The target is an OmpA-like domain-containing protein from Chryseobacterium.

Target sequence: MKVKDTFSLPDVNFIGGRHVWLPSGNSNLLRLLKILKENPSLEVELQGHICCDYDNFDGEDADLGTFNLSWTRANAIKEFLLKQGIESTRIKVSGLGHLNPVIYPEITESDRMKNRRVELVLLNK

Starting nanobody, numbered sequentially along the chain: QVQLVESGGGSAQPGGSLRLSCAVSGSTSNVKVAGWFRQAPGKQRELVARIGVYNGRTNYADSVKGRFTISRDNGWNTVYLQSNSLKPEDSAVYYCNVVRVSSETGDYSYYWGQGTQVTVSS

Structure prediction before any mutation:
């Protein structure tokens, strides 16, 4: 278990209860794609997060009916990258539920939006 | 599969300090979050502090903020809780916790240590 370089994916924000990101995130996902294509040995982990659900580890994905919303958010980004030709072995996914918030407590909707996020961890390059 | 062993508990006077340690071993791949919880007699177990394994981001219960610090060594073999400015209400059994998460499904498992007693005299 080692500390790794970790980056938030800026402006990749999600609709509440869903693994669908807002169009404002598209440019930053395209930048991630470019980095992965330009660095063929780079391996990353996408870590998904939710706001708000402090009684349970994770939230319901409203589209799928499963209780792994943080995971499905990260997986949605992985699926996008796979469709663009990135090998699946280069992209790991995990959902951290609500256990690692960037803002706590959440007072405003802006706070909640900051927690509805995916973070990028650089693995073995 | 993951084994957690706490140490460093004991007695302290008000205003004193204790450093709790949690040795983490076993199948530690996919451990994503570590933390400390505590339980006083007659009360529910409550969160004290949490730390993200990869990003190091910490979160604290309001009752300990500014007094307690969660940390870990570089290899993530040990998670620490530095407990300063201790008060009688901090007396409890302290439990180390880690969370493993499946990268395939988002399933998760909590692992707990056996606990270490902290007693702050009144």
């Amino acid at each position: 278990m080692k500390v790794k370089d970790t980056f938030s994916l800026p402006d990749v924000n999600f609709i509440g209860g869903r693994h669908v990101w807002l169009p404002s995130g598209n440019s930053n996902l395209l930048r991630l794609l470019k980095i992965l294509k330009e660095n063929p040995s780079l391996e990353v982990e996408l870590q998904g997060h939710i706001c708000c659900d402090y009684d349970n580890f994770d939230g319901e994905d409203a589209d799928l009916g499963t209780f792994n919303l943080s995971w499905t958010r990260a997986n949605a980004i992985k699926e996008f990258l796979l469709k663009q030709g990135i090998e699946s072995t280069r992209i790991k996914v995990s959902g951290l539920g609500h256990l690692n918030p960037v803002i706590y407590p959440e007072i405003t909707e802006s706070d909640r939006m900051k927690n509805r996020r995916v973070e990028l961890v650089l693995l073995n390059k | 599969q993951v084994q957690l062993v706490e140490s460093g508990g004991g007695s302290a006077q008000p205003g004193g300090s204790l450093r709790l340690s949690c040795a983490v071993s076993g199948s530690t791949s996919n451990v994503k979050v570590a933390g400390w919880f505590r339980q006083a007699p007659g009360k529910q177990r409550e969160l004290v502090a949490r730390i993200g394994v990869y990003n190091g981001r910490t979160n604290y219960a309001d009752s300990v903020k500014g007094r307690f610090t969660i940390s870990r060594d570089n290899g993530w073999n040990t998670v620490y809780l530095q407990s300063n400015s201790l008060k009688p209400e901090d007396s409890a059994v302290y439990y180390c916790n880690v969370v493993r998460v499946s990268s395939e499904t988002g399933d998760y498992s909590y692992y707990w240590g056996q606990g270490t007693q902290v007693t702050v005299s009144s």

Nothing here is measured: every structure and every effect on binding is a computed prediction.

## Variant 1: all three loops

The first replacements are V33→R/Y54→L/N55→D/Y108→F. The binder's V33 (CDR1) rests on target L96 and L99, and Y108 (CDR3) on target F57. In CDR2, Y54 lies against target K4 and V121, while N55 touches T6 and hydrogen-bonds to N100 and E119.

Against the parent sequence, here the starting nanobody, the variant loses heavily on predicted affinity, with no reliable pose. Arginine among leucines and aspartate beside a glutamate are both plausible culprits.

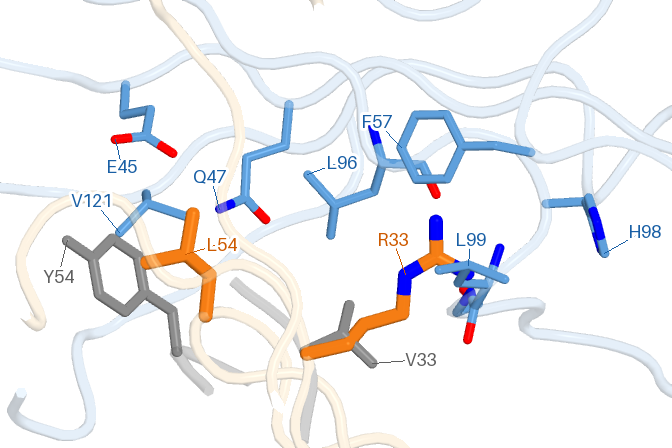
Y54→L and V33→R laid onto the parent's pose near target E45, L96, L99 and V121, with old side chains gray, new ones orange and target residues blue. The close-ups each come from a single predicted structure, whose polar contacts are dashed; the text goes by what most predictions agree on, which may be fewer bonds.

## Variant 2: two arginines, two valines

In V31→F/R50→H/R57→K/V101→L, the binder's valines make little target contact. CDR2's R50 leans on target L99, and R57 hydrogen-bonds to target N100, touches V102 and forms a salt bridge with E119.

The computed outcome is strongly negative for binding, and no trustworthy complex emerges. Neither histidine nor lysine reproduces arginine's reach and flat, hydrogen-bonding tip, though the bulkier valine replacements could also matter.

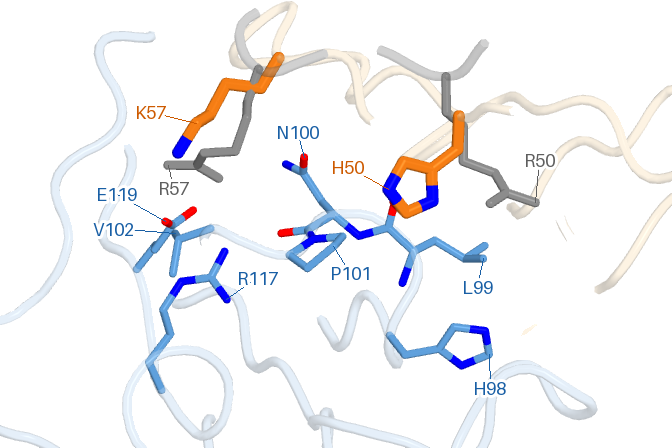
R57→K and R50→H beside target L99, N100, V102 and E119.

## Variant 3: trimming CDR3

T105→G/Y110→Q changes binder T105, which makes a backbone hydrogen bond with target N68, and Y110, which grazes target F57 and L99.

The predicted effect on binding is favorable, and this becomes the parent sequence. G105 keeps the bond, which needs no threonine side chain, while Q110 has no lasting contact. Elsewhere, binder Y54 moves from target V121 to E45. The contacts do not clearly explain the gain.

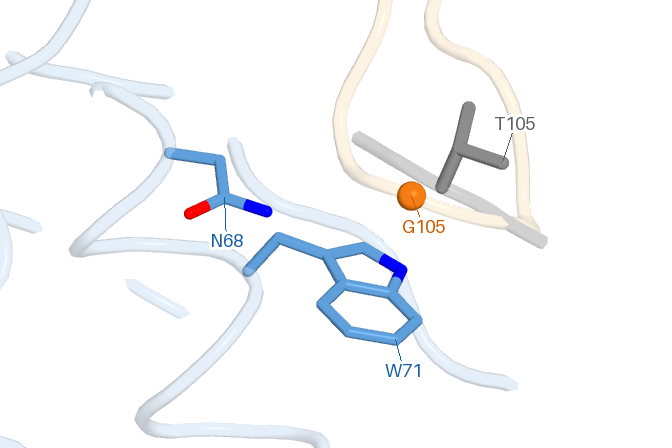
T105→G beside target N68 and W71.

## Variant 4: positions 105 and 108

G105→Y/Y108→I replaces the binder glycine bonded to target N68 and the tyrosine lying on target F57.

The variant is expected to fall short of the parent sequence in binding. Both contacts survive, so they leave the loss unexplained. Tyrosine may simply be more bulk than position 105 comfortably holds.

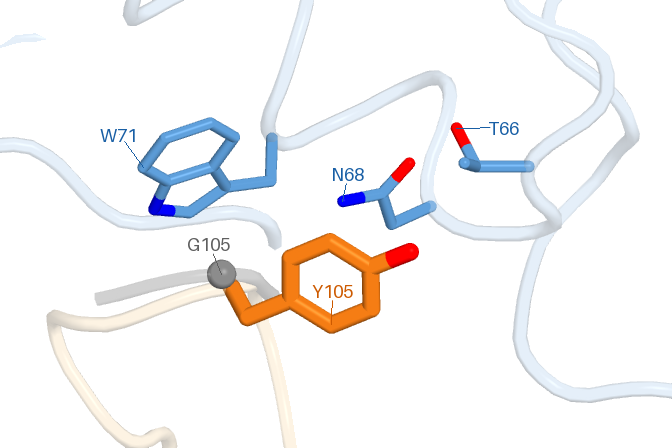
G105→Y near target T66, N68 and W71.

## Variant 5: positions 57 and 108

R57→N/Y108→H alters binder R57, which reaches target N100, V102 and E119 but sits near the like-charged R117, and Y108, on target F57.

The model expects binding to hold about level. H108 still meets F57, and N57 retains only a backbone hydrogen bond with N100. The salt bridge therefore looks dispensable here, perhaps because losing it also relieves repulsion from R117.

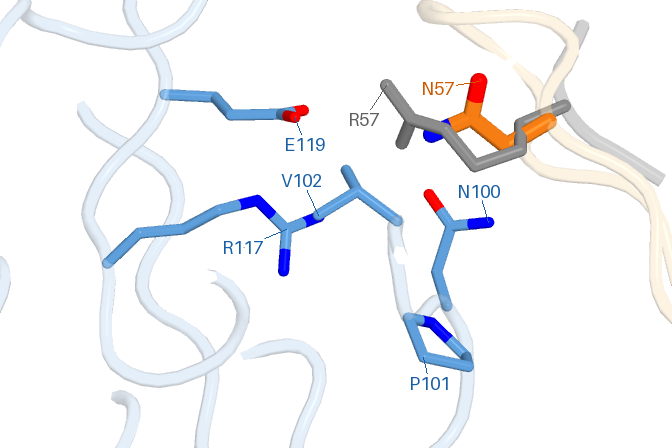
R57→N near target N100, V102, R117 and E119.

## Variant 6: keeping the charges

R50→K/E104→D swaps binder R50, on target L99, and E104, which only brushes the target's helical W71.

Against the parent sequence, the variant loses badly on predicted affinity and has no dependable pose. With E104 so peripheral, suspicion falls on position 50, where arginine's shape may matter more than its charge. The two replacements are not separated, however.

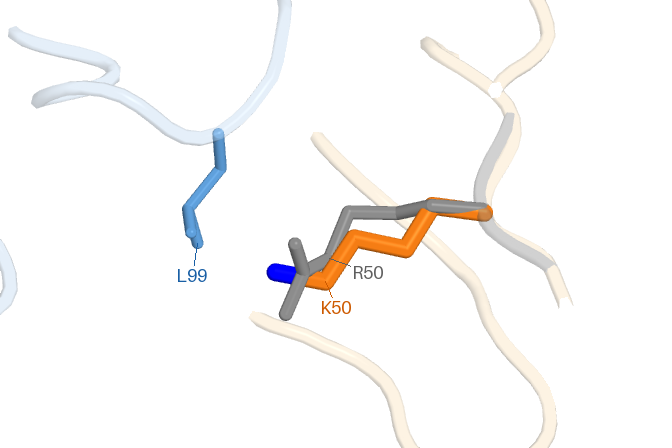
R50→K laid onto the parent's pose beside target L99.

## Variant 7: positions 50 and 105

R50→Y/G105→L again changes the binder's contact with target L99, along with the glycine bonded to target N68.

The computed result is sharply negative for binding, with no convincing placement on the target. Tyrosine may be a poor substitute for the flexible arginine, and leucine may crowd the space beside N68.

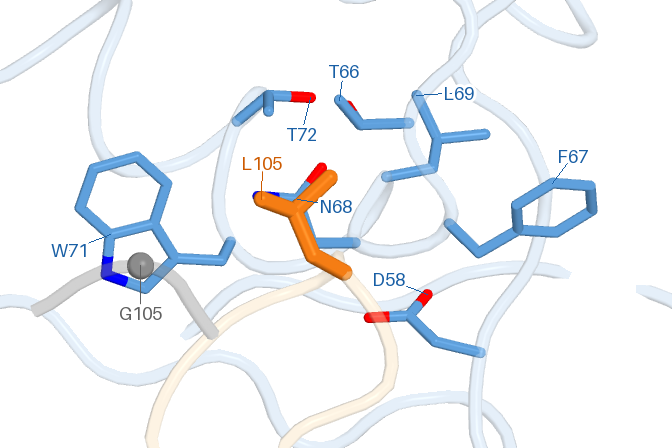
G105→L laid onto the parent's pose near target N68, L69 and W71.

## Variant 8: greasier side chains

In T28→L/N55→L/S102→Y/G106→V, binder T28 touches target M1 and N55 hydrogen-bonds to target N100. CDR3's S102 and G106 skim the area around target W71.

The predicted effect on binding is severely detrimental. L28 stays on M1, Y102 finds no stable partner, and V106 touches N68 while the binder's G105 loses its bond there. L55 lies against target S8, E119 and V121. Covering a carboxylate with a side chain that cannot hydrogen-bond is a likely cost.

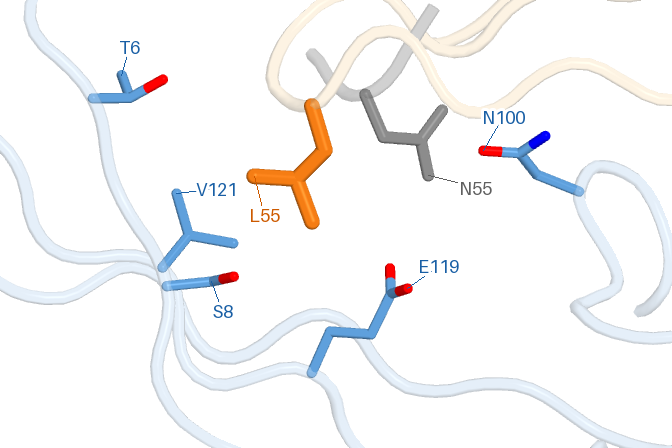
N55→L among target S8, N100, E119 and V121.

## Variant 9: positions 32 and 105

K32→H/G105→T replaces CDR1's K32, which forms a salt bridge with target E45 and rests on L96, and restores threonine beside target N68.

The variant is expected to roughly equal the parent sequence in binding. H32 hydrogen-bonds to E45 and S94 while still touching L96, which may make up for the salt bridge. T105 now makes its backbone bond with target W71.

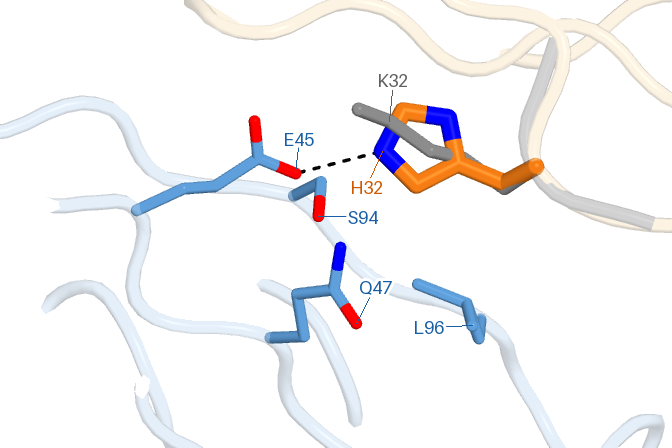
K32→H beside target E45, S94 and L96.

## Variant 10: two tyrosines

Y54→H/Y108→P replaces binder Y54, which touches and hydrogen-bonds to target E45, and Y108, on target F57.

The model expects binding to rise, and the variant becomes the parent sequence. H54 hydrogen-bonds to Q47 and lies on V121, suiting a stretch of target sheet that mixes polar and nonpolar side chains. P108 keeps the F57 contact and may stiffen CDR3. Either could supply the gain.

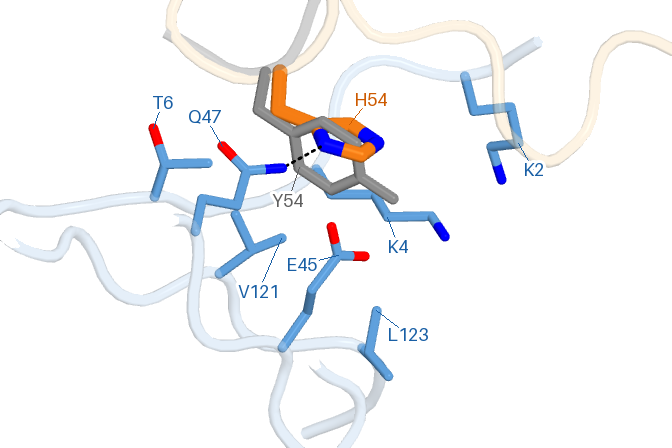
Y54→H near target E45, Q47 and V121.

## Variant 11: CDR1 and position 54

In N30→D/V33→L/A34→I/H54→P, binder N30 and A34 have no consistent target contact. V33 touches target L99, and H54 meets target Q47 and V121.

Against the parent sequence, the variant wins on predicted affinity and is carried forward. D30 and I34 still make no regular contact, but the longer L33 spans target L96, L99 and N100. P54 settles on E45 and L123, and binder V53, through a backbone bond, and N55 both gain hydrogen bonds to Q47. G105 loses its bond to N68.

Leucine probably fills the hydrophobic patch better, and proline may shape CDR2 for the sheet, though neither is tested alone.

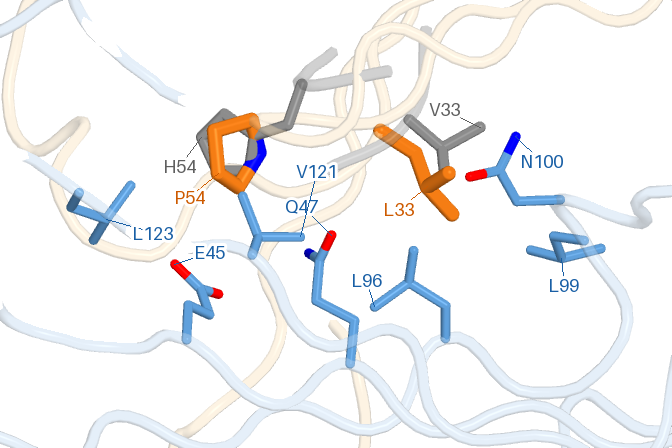
H54→P and V33→L near target E45, L96, L99 and L123.

## Variant 12: three serines and an arginine

K32→R/L33→S/N55→S/G105→S changes binder K32, paired with target E45; L33, on the leucine patch; N55, bonded to target Q47, N100 and E119; and G105, now barely in contact.

The computed outcome is markedly negative for binding, and the pose shifts. R32 keeps the salt bridge, but S33 reaches only L99, S55 only T6, and S105 nothing steadily. Serine seems too short to cover the leucines or sustain asparagine's hydrogen bonds.

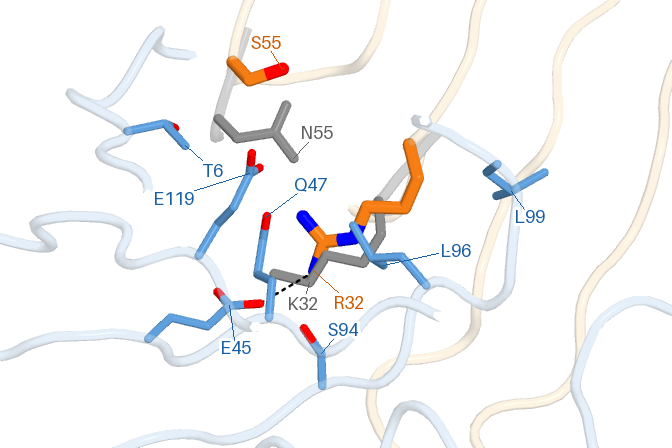
K32→R and N55→S near target T6, E45, Q47 and E119.

## Variant 13: around target L99

L33→F/R50→M replaces binder L33, which covers target L96, L99 and N100, and R50, also on L99.

The predicted effect on binding is very detrimental, leaving no credible pose. Hydrophobicity alone appears insufficient: phenylalanine may be too large, and methionine lacks arginine's polar tip.

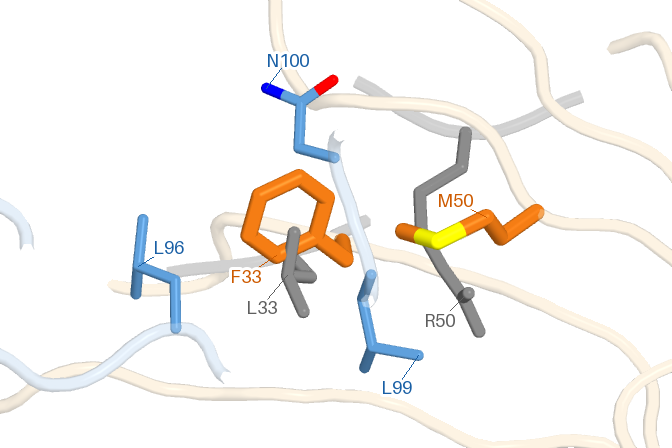
L33→F and R50→M beside target L96, L99 and N100.

## Variant 14: positions 54 and 104

P54→I/E104→V changes binder P54, on target E45 and L123, and E104, at the fringe of target W71.

The variant is expected to about match the parent sequence in binding. I54 touches E45, Q47 and V121, while V104 stays peripheral. Binder V53 loses its bond to Q47, but R50 gains one to the backbone of target L99, possibly an even trade. Proline is apparently not essential.

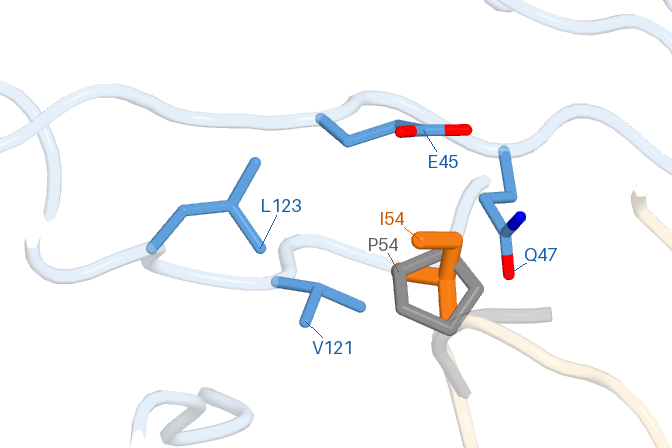
P54→I among target E45, Q47, V121 and L123.

## Variant 15: along the N100 loop

R57→M/N59→L replaces two polar CDR2 residues. R57 engages target N100, V102 and E119, and N59 hydrogen-bonds to N100 and the backbone of P101.

The model expects binding to fall steeply and finds no reliable pose. Since variant 5 manages without the salt bridge, the likelier problem is putting greasy side chains against a loop that offers hydrogen bonds.

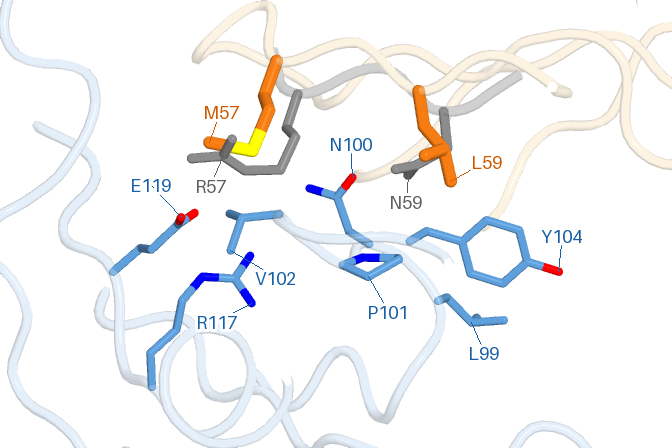
R57→M and N59→L near target N100, P101, V102 and E119.

## Variant 16: the CDR2 tip

P54→R/N55→H alters binder P54, against target E45 and L123, and N55, bonded to target Q47, N100 and E119.

Against the parent sequence, the variant loses by a wide margin on predicted affinity, without a trustworthy complex. Nearby glutamates might seem to invite arginine, but it may fit poorly here, and histidine probably cannot copy asparagine's bonding geometry.

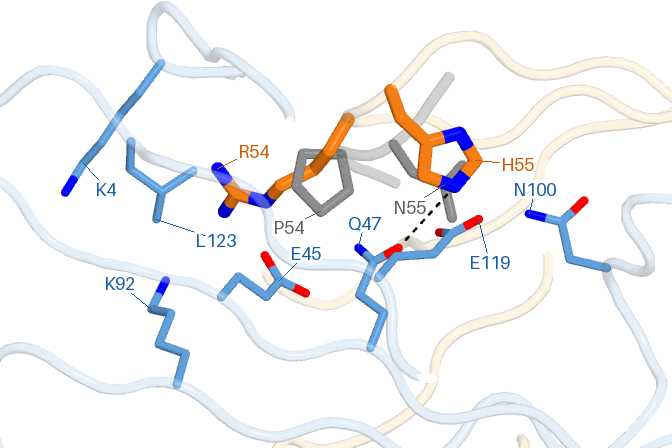
N55→H and P54→R near target E45, Q47, N100 and E119.

## Variant 17: CDR2 and CDR3

In G52→N/R57→L/S103→Q/G105→L, the binder's G52 grazes target N100 and G105 grazes N68 and W71. R57 bonds to target N100 and E119, and S103 makes a backbone hydrogen bond with W71.

The computed result is deeply negative for binding, and the pose is uncertain. Replacing glycines may crowd or strain both loops, while position 57 again loses its polarity.

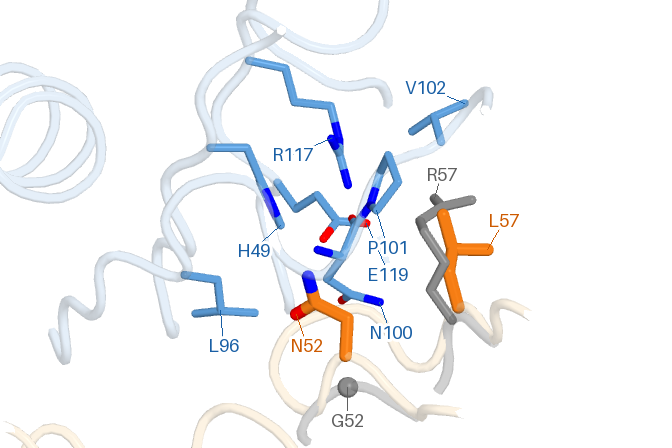
R57→L and G52→N laid onto the parent's pose near target N100, V102 and E119.

## Variant 18: positions 32 and 103

K32→F/S103→I replaces binder K32, which meets target E45, S94 and L96, and S103, bonded to target W71.

The predicted effect on binding is strongly detrimental, with no convincing pose. Unlike lysine or histidine, phenylalanine offers E45 no polar partner, though isoleucine could also disturb CDR3.

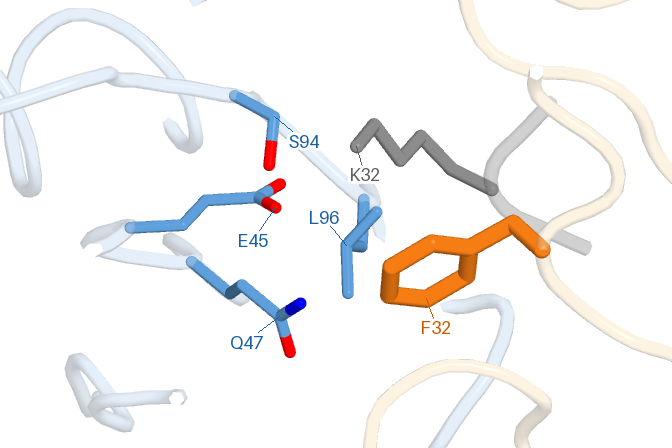
K32→F beside target E45, S94 and L96.

## What the target wants

The best design is variant 11, with a confidently modelled interface and far better predicted binding than the start. It carries N30→D/V33→L/A34→I/Y54→P/T105→G/Y108→P/Y110→Q.

Final sequence: QVQLVESGGGSAQPGGSLRLSCAVSGSTSDVKLIGWFRQAPGKQRELVARIGVPNGRTNYADSVKGRFTISRDNGWNTVYLQSNSLKPEDSAVYYCNVVRVSSEGGDPSQYWGQGTQVTVSS

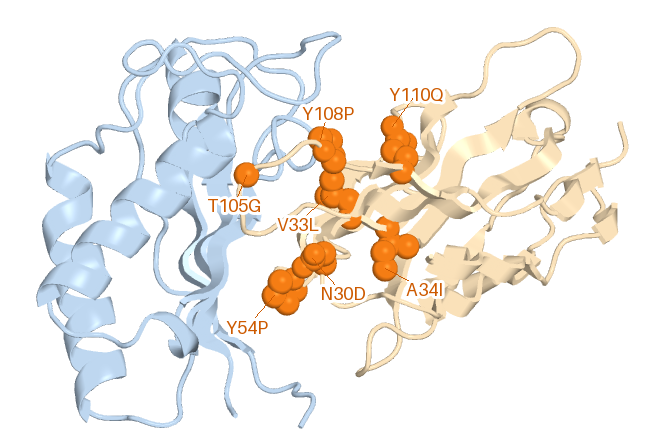
The final complex, with the target pale blue, the binder pale orange and side chains that differ from the start as orange spheres.

In CDR1, the predictions favor lysine or histidine at 32 as a partner for target E45, and a medium aliphatic side chain at 33, with leucine covering target L96 and L99.

In CDR2, they favor keeping R50 on target L99 and N55 among target Q47, N100 and E119. Every variant changing either fares far worse, though always with other replacements present. Proline or isoleucine suits position 54, while 57 and 59 are best kept polar for the target's N100 loop.

In CDR3, the predictions favor keeping S103 by target W71, a small residue at 105, and proline at 108 on target F57, although that contact accepts several side chains.

They argue against bulk at 33 and 105, serine at 33 or 55, greasy residues facing the target's polar groups, and assuming that a like-charged replacement is safe.